Designing a nanobody against an archaeal signal transduction protein

The target, an archaeal signal transduction protein or one domain of it: MKVGEVMTKNVITLRPDMTVKEAMEILVKNNIGGAPVTVNGKLVGIVTQRDLLSYLDMAYKRQGWIFIPTPFDIIEVPKLTALPYEKFTEIYEKFGQERIENVMQKKVYFVEPDDDIEDAIQLLGKAKVNRLPVVDKDKNVVGIITRGDILRALAGYKEKK

The starting nanobody binder, numbered sequentially like the target: QVQLQESGGGLVQAGGSLRLSCAASGSISSFYFMGWYRQAPGKQRELVAAIIGGDYTDYANSVKGRFTISRDNAANTVYLQMNSLKPEDTAVYYCNVDRESSVYPGYDYWGQGTQVTVSS

Here is the predicted structure of the unmutated complex.
């Protein structure tokens, strides 16, 4: 199986000049954990919900984390009880105004449509990521391949015509 | 294997200019990421400027408007034009290239660095 046969072709992408707030809204609205960042179709970065939350933790400089379990996940949020409410609001708003270009991962692992899915599986493991942009030889984003895409393909082999 | 050689560092007065060069050995015509990092004594290495995806340029806020990254594809060379230099720009500058993919895993190469010293 080739990456191009398994990948999601309708890719949600972000721009470097977007704010973190805008990017978070897009990720939440589309129920995705991350998206490629593109300029004129070319891959320049990737943003994930995990990266955004890790950036917020660094901004608080070891304020600590509060773990909030849900039926589906454990949500980690910065421990904010040591700050006045006004300070928390100021820090949170400033984080939301950051540009994606300042928080995105700029060295991005990717695959090409003609790569074997076995190579994508190995790279997902090596990079410890849940998704890989799929780019052509000119670095234009043509898809995204996730662990879920691979699992669906292996479980069903191919979608019925 | 790719080897990187930086040049163009040195001592310059505040307000001056330097141009750093990073010459690559061998063919690296399809770089995803090409960048300059710097490390001042006692500080962490930081990204200063990068060309990503062939044409997108990215700069640290501290150098925007003063530094310009560029590439000469025929010479396999990356440049950093540094204008209006400040004492805070004093550091060892490192060239880095990266094209991590399933085809070229582990191509994250660094030069040995070139010293830039800006006197007040």
């Amino acid at each position: 199986m080739k990456v191009g046969e398994v990948m999601t072709k309708n890719v949600i992408t972000l721009r470097p000049d977007m704010t973190v707030k805008e990017a978070m809204e897009i990720l939440v609205k589309n129920n995705i954990g991350g998206a490629p960042v593109t300029v004129n179709g070319k891959l320049v970065g990737i943003v994930t919900q995990r990266d955004l939350l890790s950036y917020l933790d660094m901004a608080y400089k070891r304020q600590g984390w509060i773990f909030i379990p849900t039926p589906f996940d454990i949500i980690e949020v910065p421990k904010l009880t040591a700050l006045p409410y006004e300070k928390f609001t100021e820090i949170y708003e400033k984080f939301g105004q950051e540009r994606i270009e300042n928080v995105m991962q700029k060295k991005v692992y990717f695959v090409e449509p003609d790569d074997d899915i076995e190579d994508a599986i190995q790279l997902l493991g090596k990079a410890k990521v849940n998704r890989l942009p799929v780019v052509d030889k000119d670095k234009n984003v043509v898809g995204i391949i996730t662990r879920g895409d691979i699992l669906r393909a292996l479980a069903g082999y191919k979608e019925k015509k | 294997q790719v080897q990187l050689q930086e040049s163009g560092g040195g001592l310059v007065q505040a307000g001056g200019s330097l141009r750093l060069s990073c010459a690559a050995s061998g063919s690296i015509s399809s770089f995803y990421f090409m960048g300059w990092y710097r490390q001042a004594p006692g500080k962490q290495r930081e990204l200063v400027a990068a060309i990503i995806g062939g044409d997108y340029t990215d700069y640290a806020n501290s150098v925007k408007g003063r530094f310009t990254i560029s590439r000469d594809n025929a010479a396999n060379t990356v440049y950093l034009q540094m204008n209006s230099l400040k004492p805070e720009d004093t550091a060892v500058y490192y060239c880095n290239v990266d094209r991590e993919s399933s085809v070229y895993p582990g191509y994250d190469y660094w030069g040995q660095g070139t010293q830039v010293t800006v006197s007040s």

All structures here are computer models of target and binder together, so every binding outcome is a prediction rather than a measurement.

1. What follows from p.Phe33Leu in the binder's CDR1, with p.Ser102Tyr and p.Val103Ile in CDR3? The variant scores far below the starting design and has no reliable pose. Originally, Phe33 rests against target Lys106 and Lys107, Ser102 hydrogen-bonds to target Asp115, and Val103 makes no lasting contact. Leucine may cover the lysines less well than a ring, or tyrosine may crowd its site.

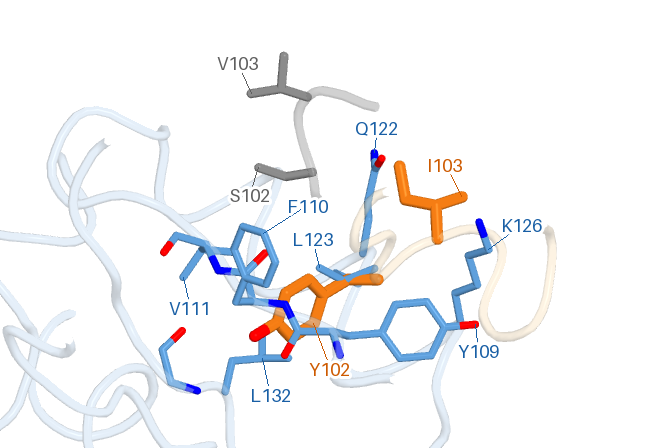
Substitutions p.Ser102Tyr and p.Val103Ile, overlaid on the earlier pose near target Phe110 and Leu123, with old side chains gray, new ones orange and target residues blue. The close-ups each come from a single predicted structure, whose polar contacts are dashed; the discussion ignores those that don't recur across predictions.

2. How do p.Tyr56Phe and p.Asp58Glu, both in CDR2, fare? The predicted effect is strongly negative, leaving the binder's placement uncertain. Tyr56 lies against target Pro16, Val39 and Val44 and hydrogen-bonds to target Glu101, a bond phenylalanine's side chain cannot make. Glutamate keeps the charge with which Asp58 pairs with target Lys106, but its extra length may bring it nearer the repelling Glu101.

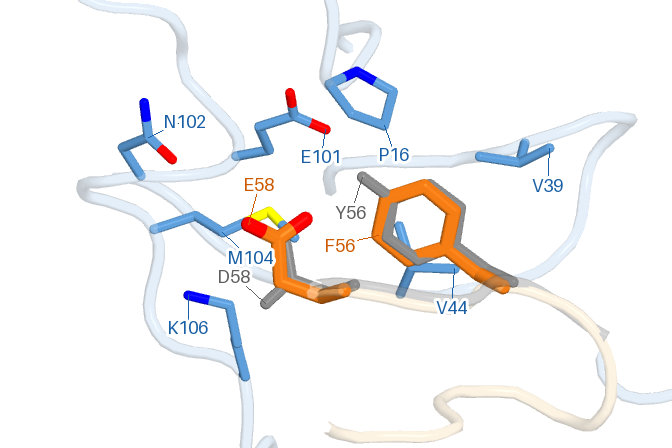
Substitutions p.Tyr56Phe and p.Asp58Glu with target Val44, Glu101 and Lys106.

3. What happens with p.Ile52Ser, p.Asp58Arg and p.Ser102Leu? This combination is far inferior by the score and yields no dependable complex. Serine offers little to replace the nonpolar contact of CDR2's Ile52 with target Val44 and Lys106. Arginine would put a positive charge beside that lysine, and leucine cannot hydrogen-bond to target Asp115. Any of these could contribute.

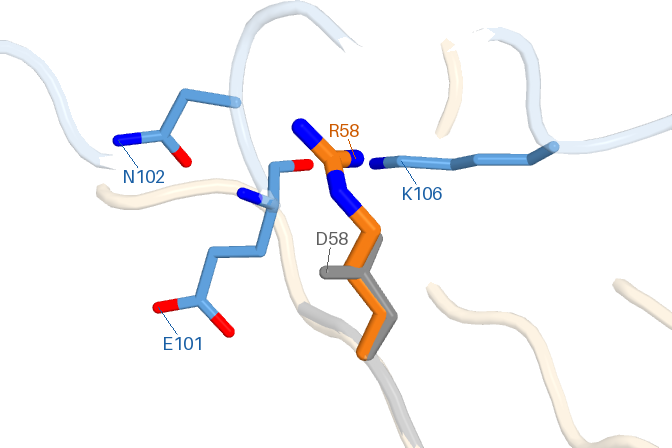
Substitution p.Asp58Arg, overlaid on the earlier pose near target Glu101 and Lys106.

4. Where do p.Ile52Phe and CDR3's p.Ser101Arg leave the design? It falls far below the start in score, with no settled orientation. A rigid ring may not fit where Ile52 meets target Val44 and Lys106. Ser101 only grazes target Phe110 and Leu123, and arginine would add bulk and charge near these nonpolar residues.

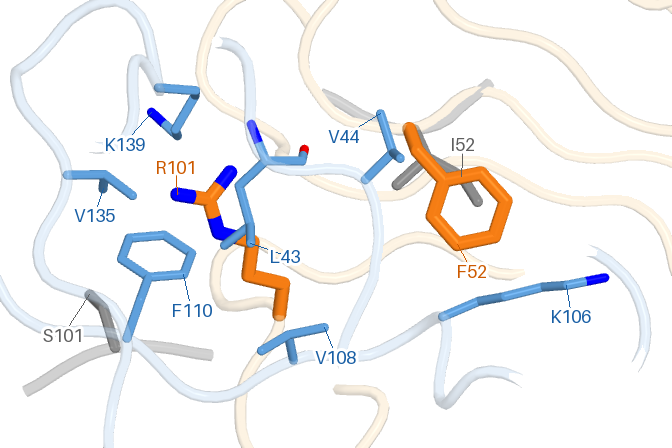
Substitutions p.Ile52Phe and p.Ser101Arg, overlaid on the earlier pose near target Val44, Lys106 and Phe110.

5. What comes of p.Phe33Trp together with p.Gly53Ser in CDR2? The predicted effect is positive, and both substitutions carry forward. Trp33 keeps the contact with target Lys106 and Lys107, plausibly giving their hydrocarbon stems a broader surface. Where Gly53 only brushed target Lys42 and Leu43, Ser53 hydrogen-bonds to the backbone of Leu43, in a strand. Binder Tyr56 and Glu100 also reach target Met104 and Phe110, respectively. Binder Asp58 no longer sits close to the like-charged Glu101, while binder Tyr32 stops resting on Lys107. Neither substitution can be credited alone.

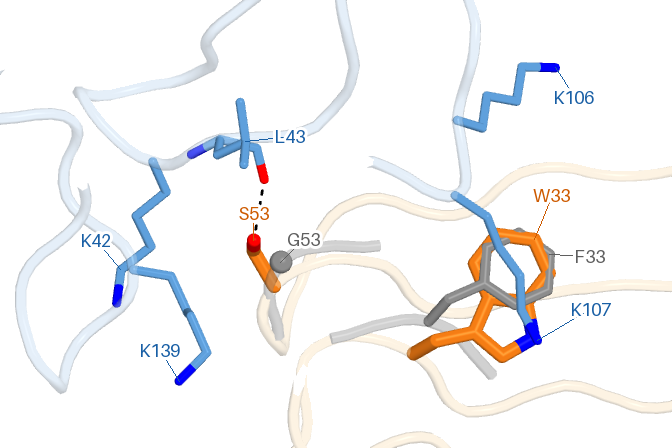
Substitutions p.Phe33Trp and p.Gly53Ser with target Leu43, Lys106 and Lys107.

6. How does the new design respond to p.Asp58Glu, p.Ser101Thr and p.Ser102Trp? It scores far below the best design so far, and its position becomes doubtful. All three side chains grow. Glutamate may disturb Asp58's salt bridge to target Lys106, and threonine adds a branch where Ser101 meets target Phe110. Ser102 has no stable contact by this step, but there may be no room for tryptophan.

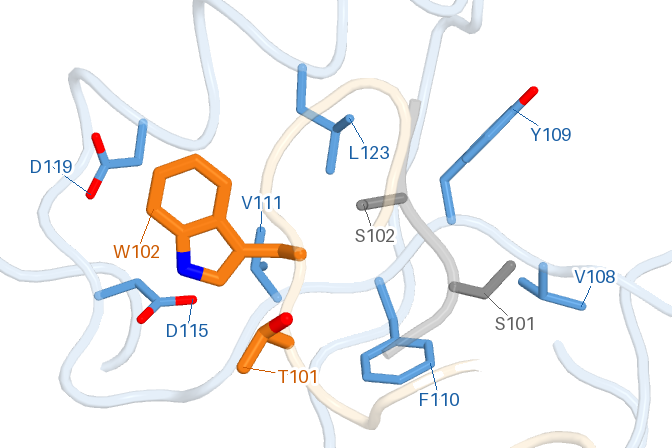
Substitutions p.Ser102Trp and p.Ser101Thr, overlaid on the earlier pose near target Phe110, Asp115 and Leu123.

7. What is the effect of p.Tyr32His in CDR1 plus p.Tyr56Asn? The predicted effect is heavily negative, and no convincing complex forms. Tyr32 nestles against target Leu43, Val108 and Phe110 and hydrogen-bonds to the backbone of target Lys106. Tyr56 similarly combines nonpolar contact with its bond to target Glu101. Histidine and asparagine can hydrogen-bond, but probably lack the reach and nonpolar surface to do both jobs.

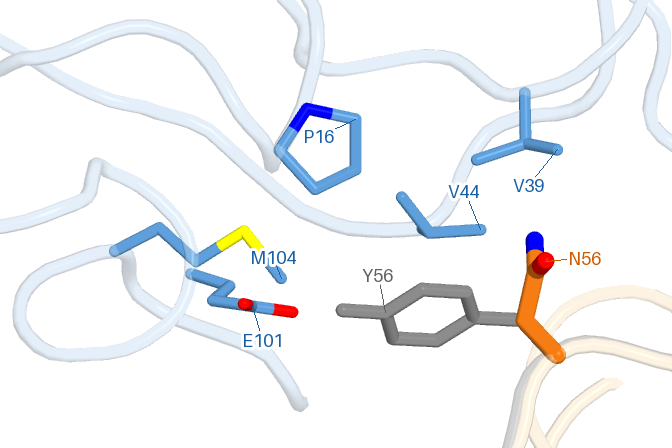
Substitution p.Tyr56Asn, overlaid on the earlier pose near target Pro16, Val44 and Glu101.

8. How do p.Ser53Tyr and p.Ser102Phe compare with the serines they replace? The pair is greatly inferior by the score, with an unresolved binding mode. Ser53 bonds to the backbone of target Leu43 at close range, which tyrosine's distant hydroxyl is unlikely to reproduce. Phenylalanine brings another large ring to position 102, where serine has no regular partner.

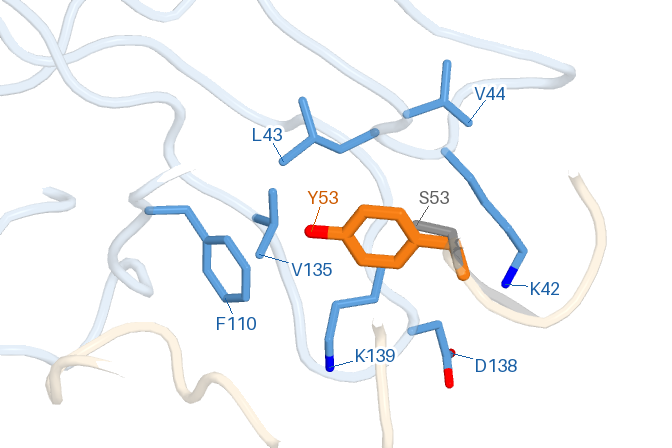
Substitution p.Ser53Tyr, overlaid on the earlier pose near target Lys42, Leu43 and Lys139.

9. What do p.Trp33Gln and p.Ser102Val do? The variant scores far below the best design so far and cannot be placed with confidence. Flexible, polar glutamine lacks the flat face that Trp33 presents to target Lys106 and Lys107, a plausible cost. Valine displaces no persistent contact at 102, so its part is unclear.

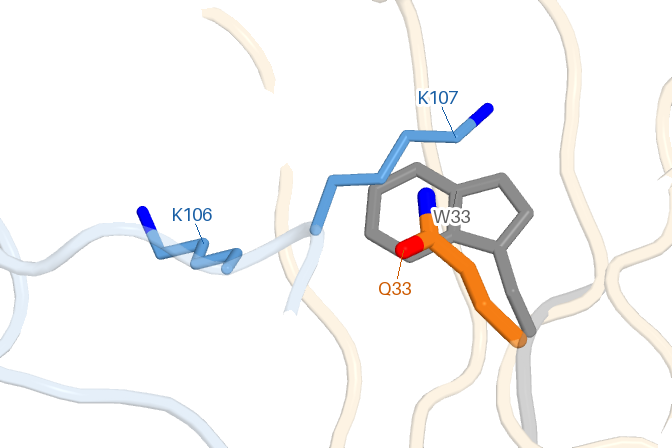
Substitution p.Trp33Gln with target Lys106 and Lys107.

10. What results from p.Tyr32Ile with CDR3's p.Tyr104Gln? A large negative effect is predicted, without a trustworthy pose. Isoleucine is nonpolar enough for target Leu43, Val108 and Phe110, but lacks tyrosine's shape and its hydroxyl for bonding to the target backbone. Tyr104 has no sustained target contact, so the contacts cannot explain any effect of replacing it.

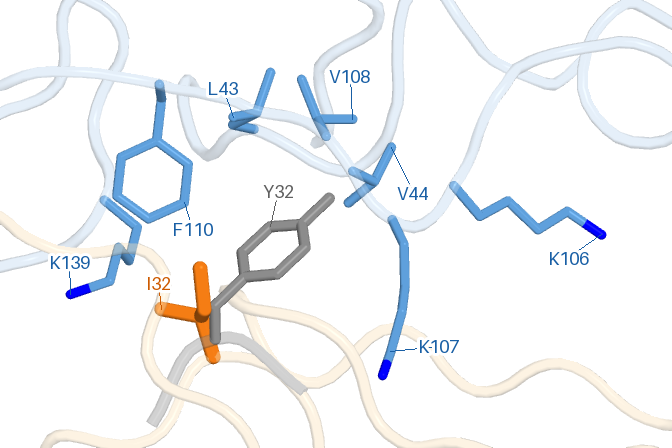
Substitution p.Tyr32Ile, overlaid on the earlier pose near target Leu43, Val108 and Phe110.

11. How does the binder take p.Ser53Thr, p.Asp58Tyr and p.Ser101Asp? By the score it is much inferior, and its docking is uncertain. Threonine keeps a hydroxyl, but its methyl group may hinder the approach to target Leu43. Tyrosine replaces a compact salt-bridge partner of target Lys106 with a bulky ring, while aspartate puts a charge against target Phe110.

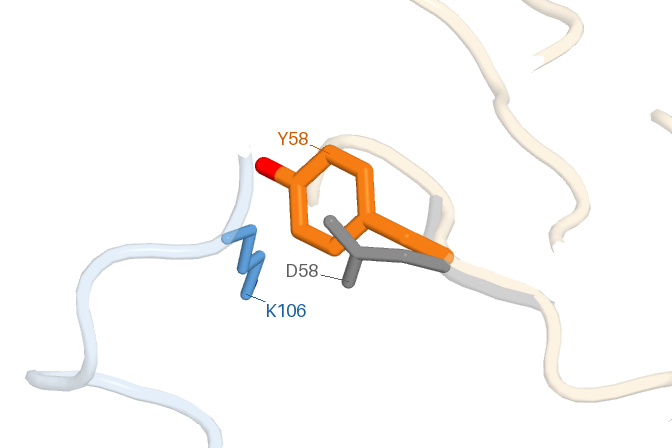
Substitution p.Asp58Tyr, overlaid on the earlier pose beside target Lys106.

12. What about p.Ser30Asp in CDR1, with p.Tyr56Trp and p.Tyr104Trp? The score drops far below that of the best design so far, and no clear pose emerges. Ser30 hydrogen-bonds through its backbone to target Lys139, and aspartate there could be repelled by target Asp138. Tryptophan at 56 may fail to match tyrosine's fit and its bond to target Glu101. Position 104 has no established contact to lose.

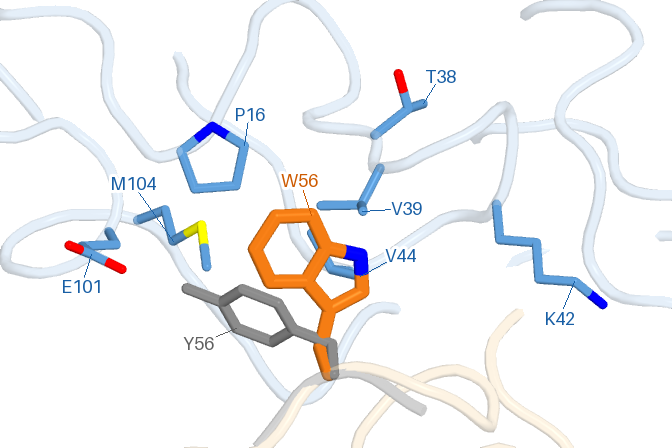
Substitution p.Tyr56Trp, overlaid on the earlier pose near target Val39, Val44 and Glu101.

13. How does CDR1 fare with p.Ser30Arg and p.Tyr32Lys? The predicted effect is sharply negative, leaving the complex ill defined. Arginine could in principle keep Ser30's backbone bond to target Lys139. Lysine at 32 seems the likelier problem, since it trades a ring for a charge among target Leu43, Val108 and Phe110, close to the target's own lysines.

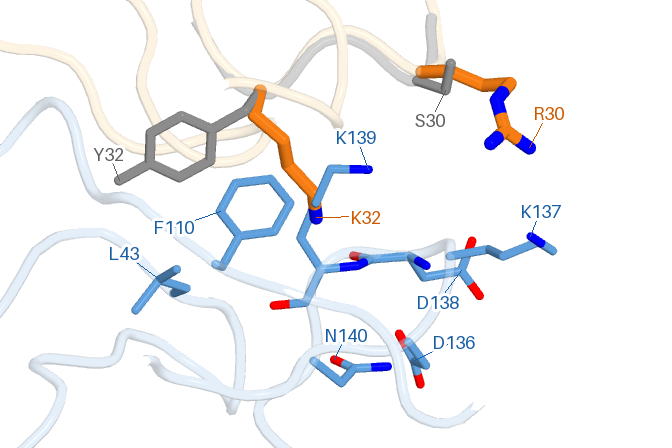
Substitutions p.Tyr32Lys and p.Ser30Arg, overlaid on the earlier pose near target Leu43, Phe110 and Asp138.

14. What do p.Ser53Ala, p.Ser102Arg and p.Tyr104Leu bring? The variant is far inferior by the score. Previously unengaged, position 102 now meets target Phe110 and forms salt bridges with target Glu112 and Asp115, and binder Lys64 bonds to target Asn102. Leu104 stays unengaged. However, Ala53 loses the hydrogen bond to target Leu43, binder Ser30 and Tyr32 lose theirs, and binder Glu100 leaves Phe110. The new charge pairs apparently do not compensate for these losses.

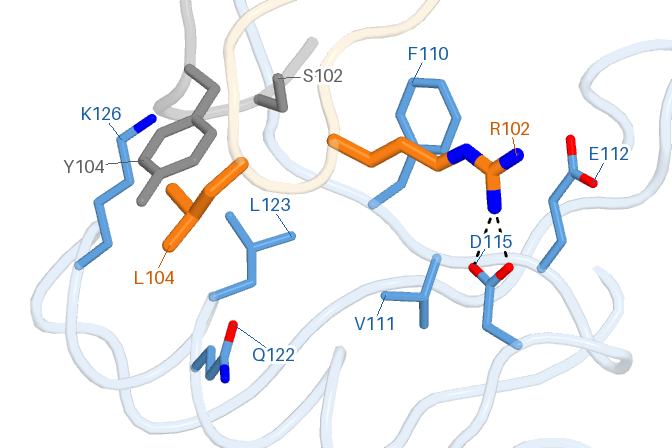
Substitutions p.Ser102Arg and p.Tyr104Leu with target Phe110, Glu112 and Asp115.

15. What is the outcome of p.Ser30Lys with p.Ser102Ala? The variant scores above the best design so far and replaces it. Lys30 retains the backbone bond to target Lys139 and adds a salt bridge to target Asp138. Ala102 lightly touches target Leu123, where serine had no steady partner, and binder Val103 settles against target Asp115 and Asp119. The charge pair and a closer CDR3 fit could both help.

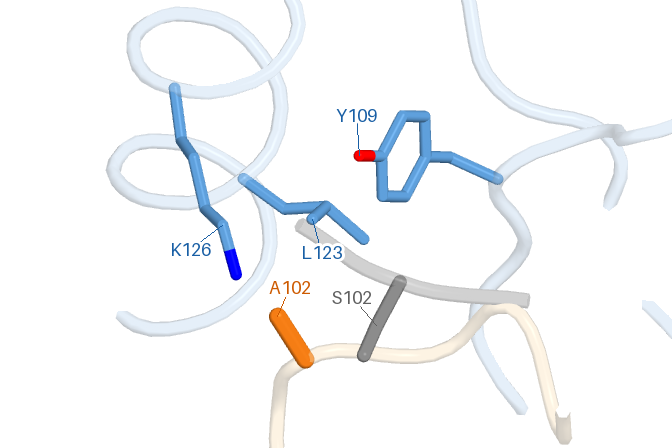
Substitution p.Ser102Ala with target Tyr109, Leu123 and Lys126.

16. What happens when p.Asp58Pro joins p.Glu100Gly and p.Ser101Gly in CDR3? The result is superior by the score, and all three are kept. Pro58 still lies against target Lys106 but gives up the salt bridge, which therefore appears dispensable. Both glycines skim target Phe110, as their predecessors did. Binder Ala102 gains a backbone-to-backbone hydrogen bond with Phe110 and binder Tyr32 regains contact with target Lys107, while binder Val103 leaves Asp115 and Asp119. Glycine's flexibility may let the loop reach the target backbone, though no substitution is tested alone.

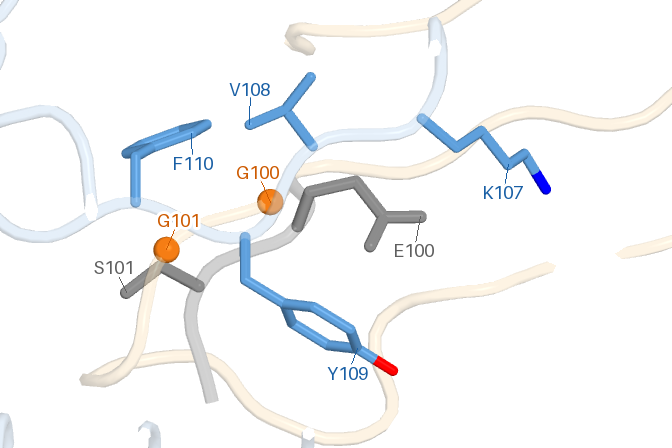
Substitutions p.Glu100Gly and p.Ser101Gly with target Val108, Tyr109 and Phe110.

The best design overall comes from step 16, scores far above the start and has a confidently predicted interface: QVQLQESGGGLVQAGGSLRLSCAASGSISKFYWMGWYRQAPGKQRELVAAIISGDYTPYANSVKGRFTISRDNAANTVYLQMNSLKPEDTAVYYCNVDRGGAVYPGYDYWGQGTQVTVSS

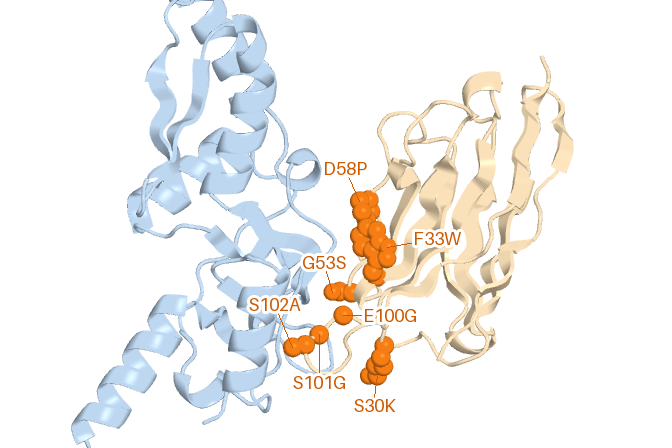
The whole final complex, with the target pale blue, the binder pale orange and side chains that differ from the start as orange spheres.

What does this target want from a binder? The predictions favor aromatic residues at the core: Tyr32 against target Leu43, Val108 and Phe110, Trp33 against target Lys106 and Lys107, and Tyr56 against target Pro16, Val39, Val44 and Met104. Both tyrosines also supply hydrogen bonds. Nearby, they favor nonpolar Ile52, compact Pro58 and a small hydroxyl at 53 for the backbone of target Leu43.

The modelled interface also pairs binder Lys30 with target Asp138, binder Asp55 with target Lys42, and binder Asp108 with target Lys107, which binder Asn96 and Asp98 contact too. In CDR3, the predictions favor glycines at 100 and 101 and alanine at 102, which bonds to the target's Phe110 backbone and fits against its Val111, Asp119 and Leu123.

They disfavor replacing Tyr32, Ile52, Ser53 or Tyr56, removing the ring at 33, and placing long or bulky side chains at 58, 101 or 102. Because substitutions always come in groups, these preferences are inferences from combinations.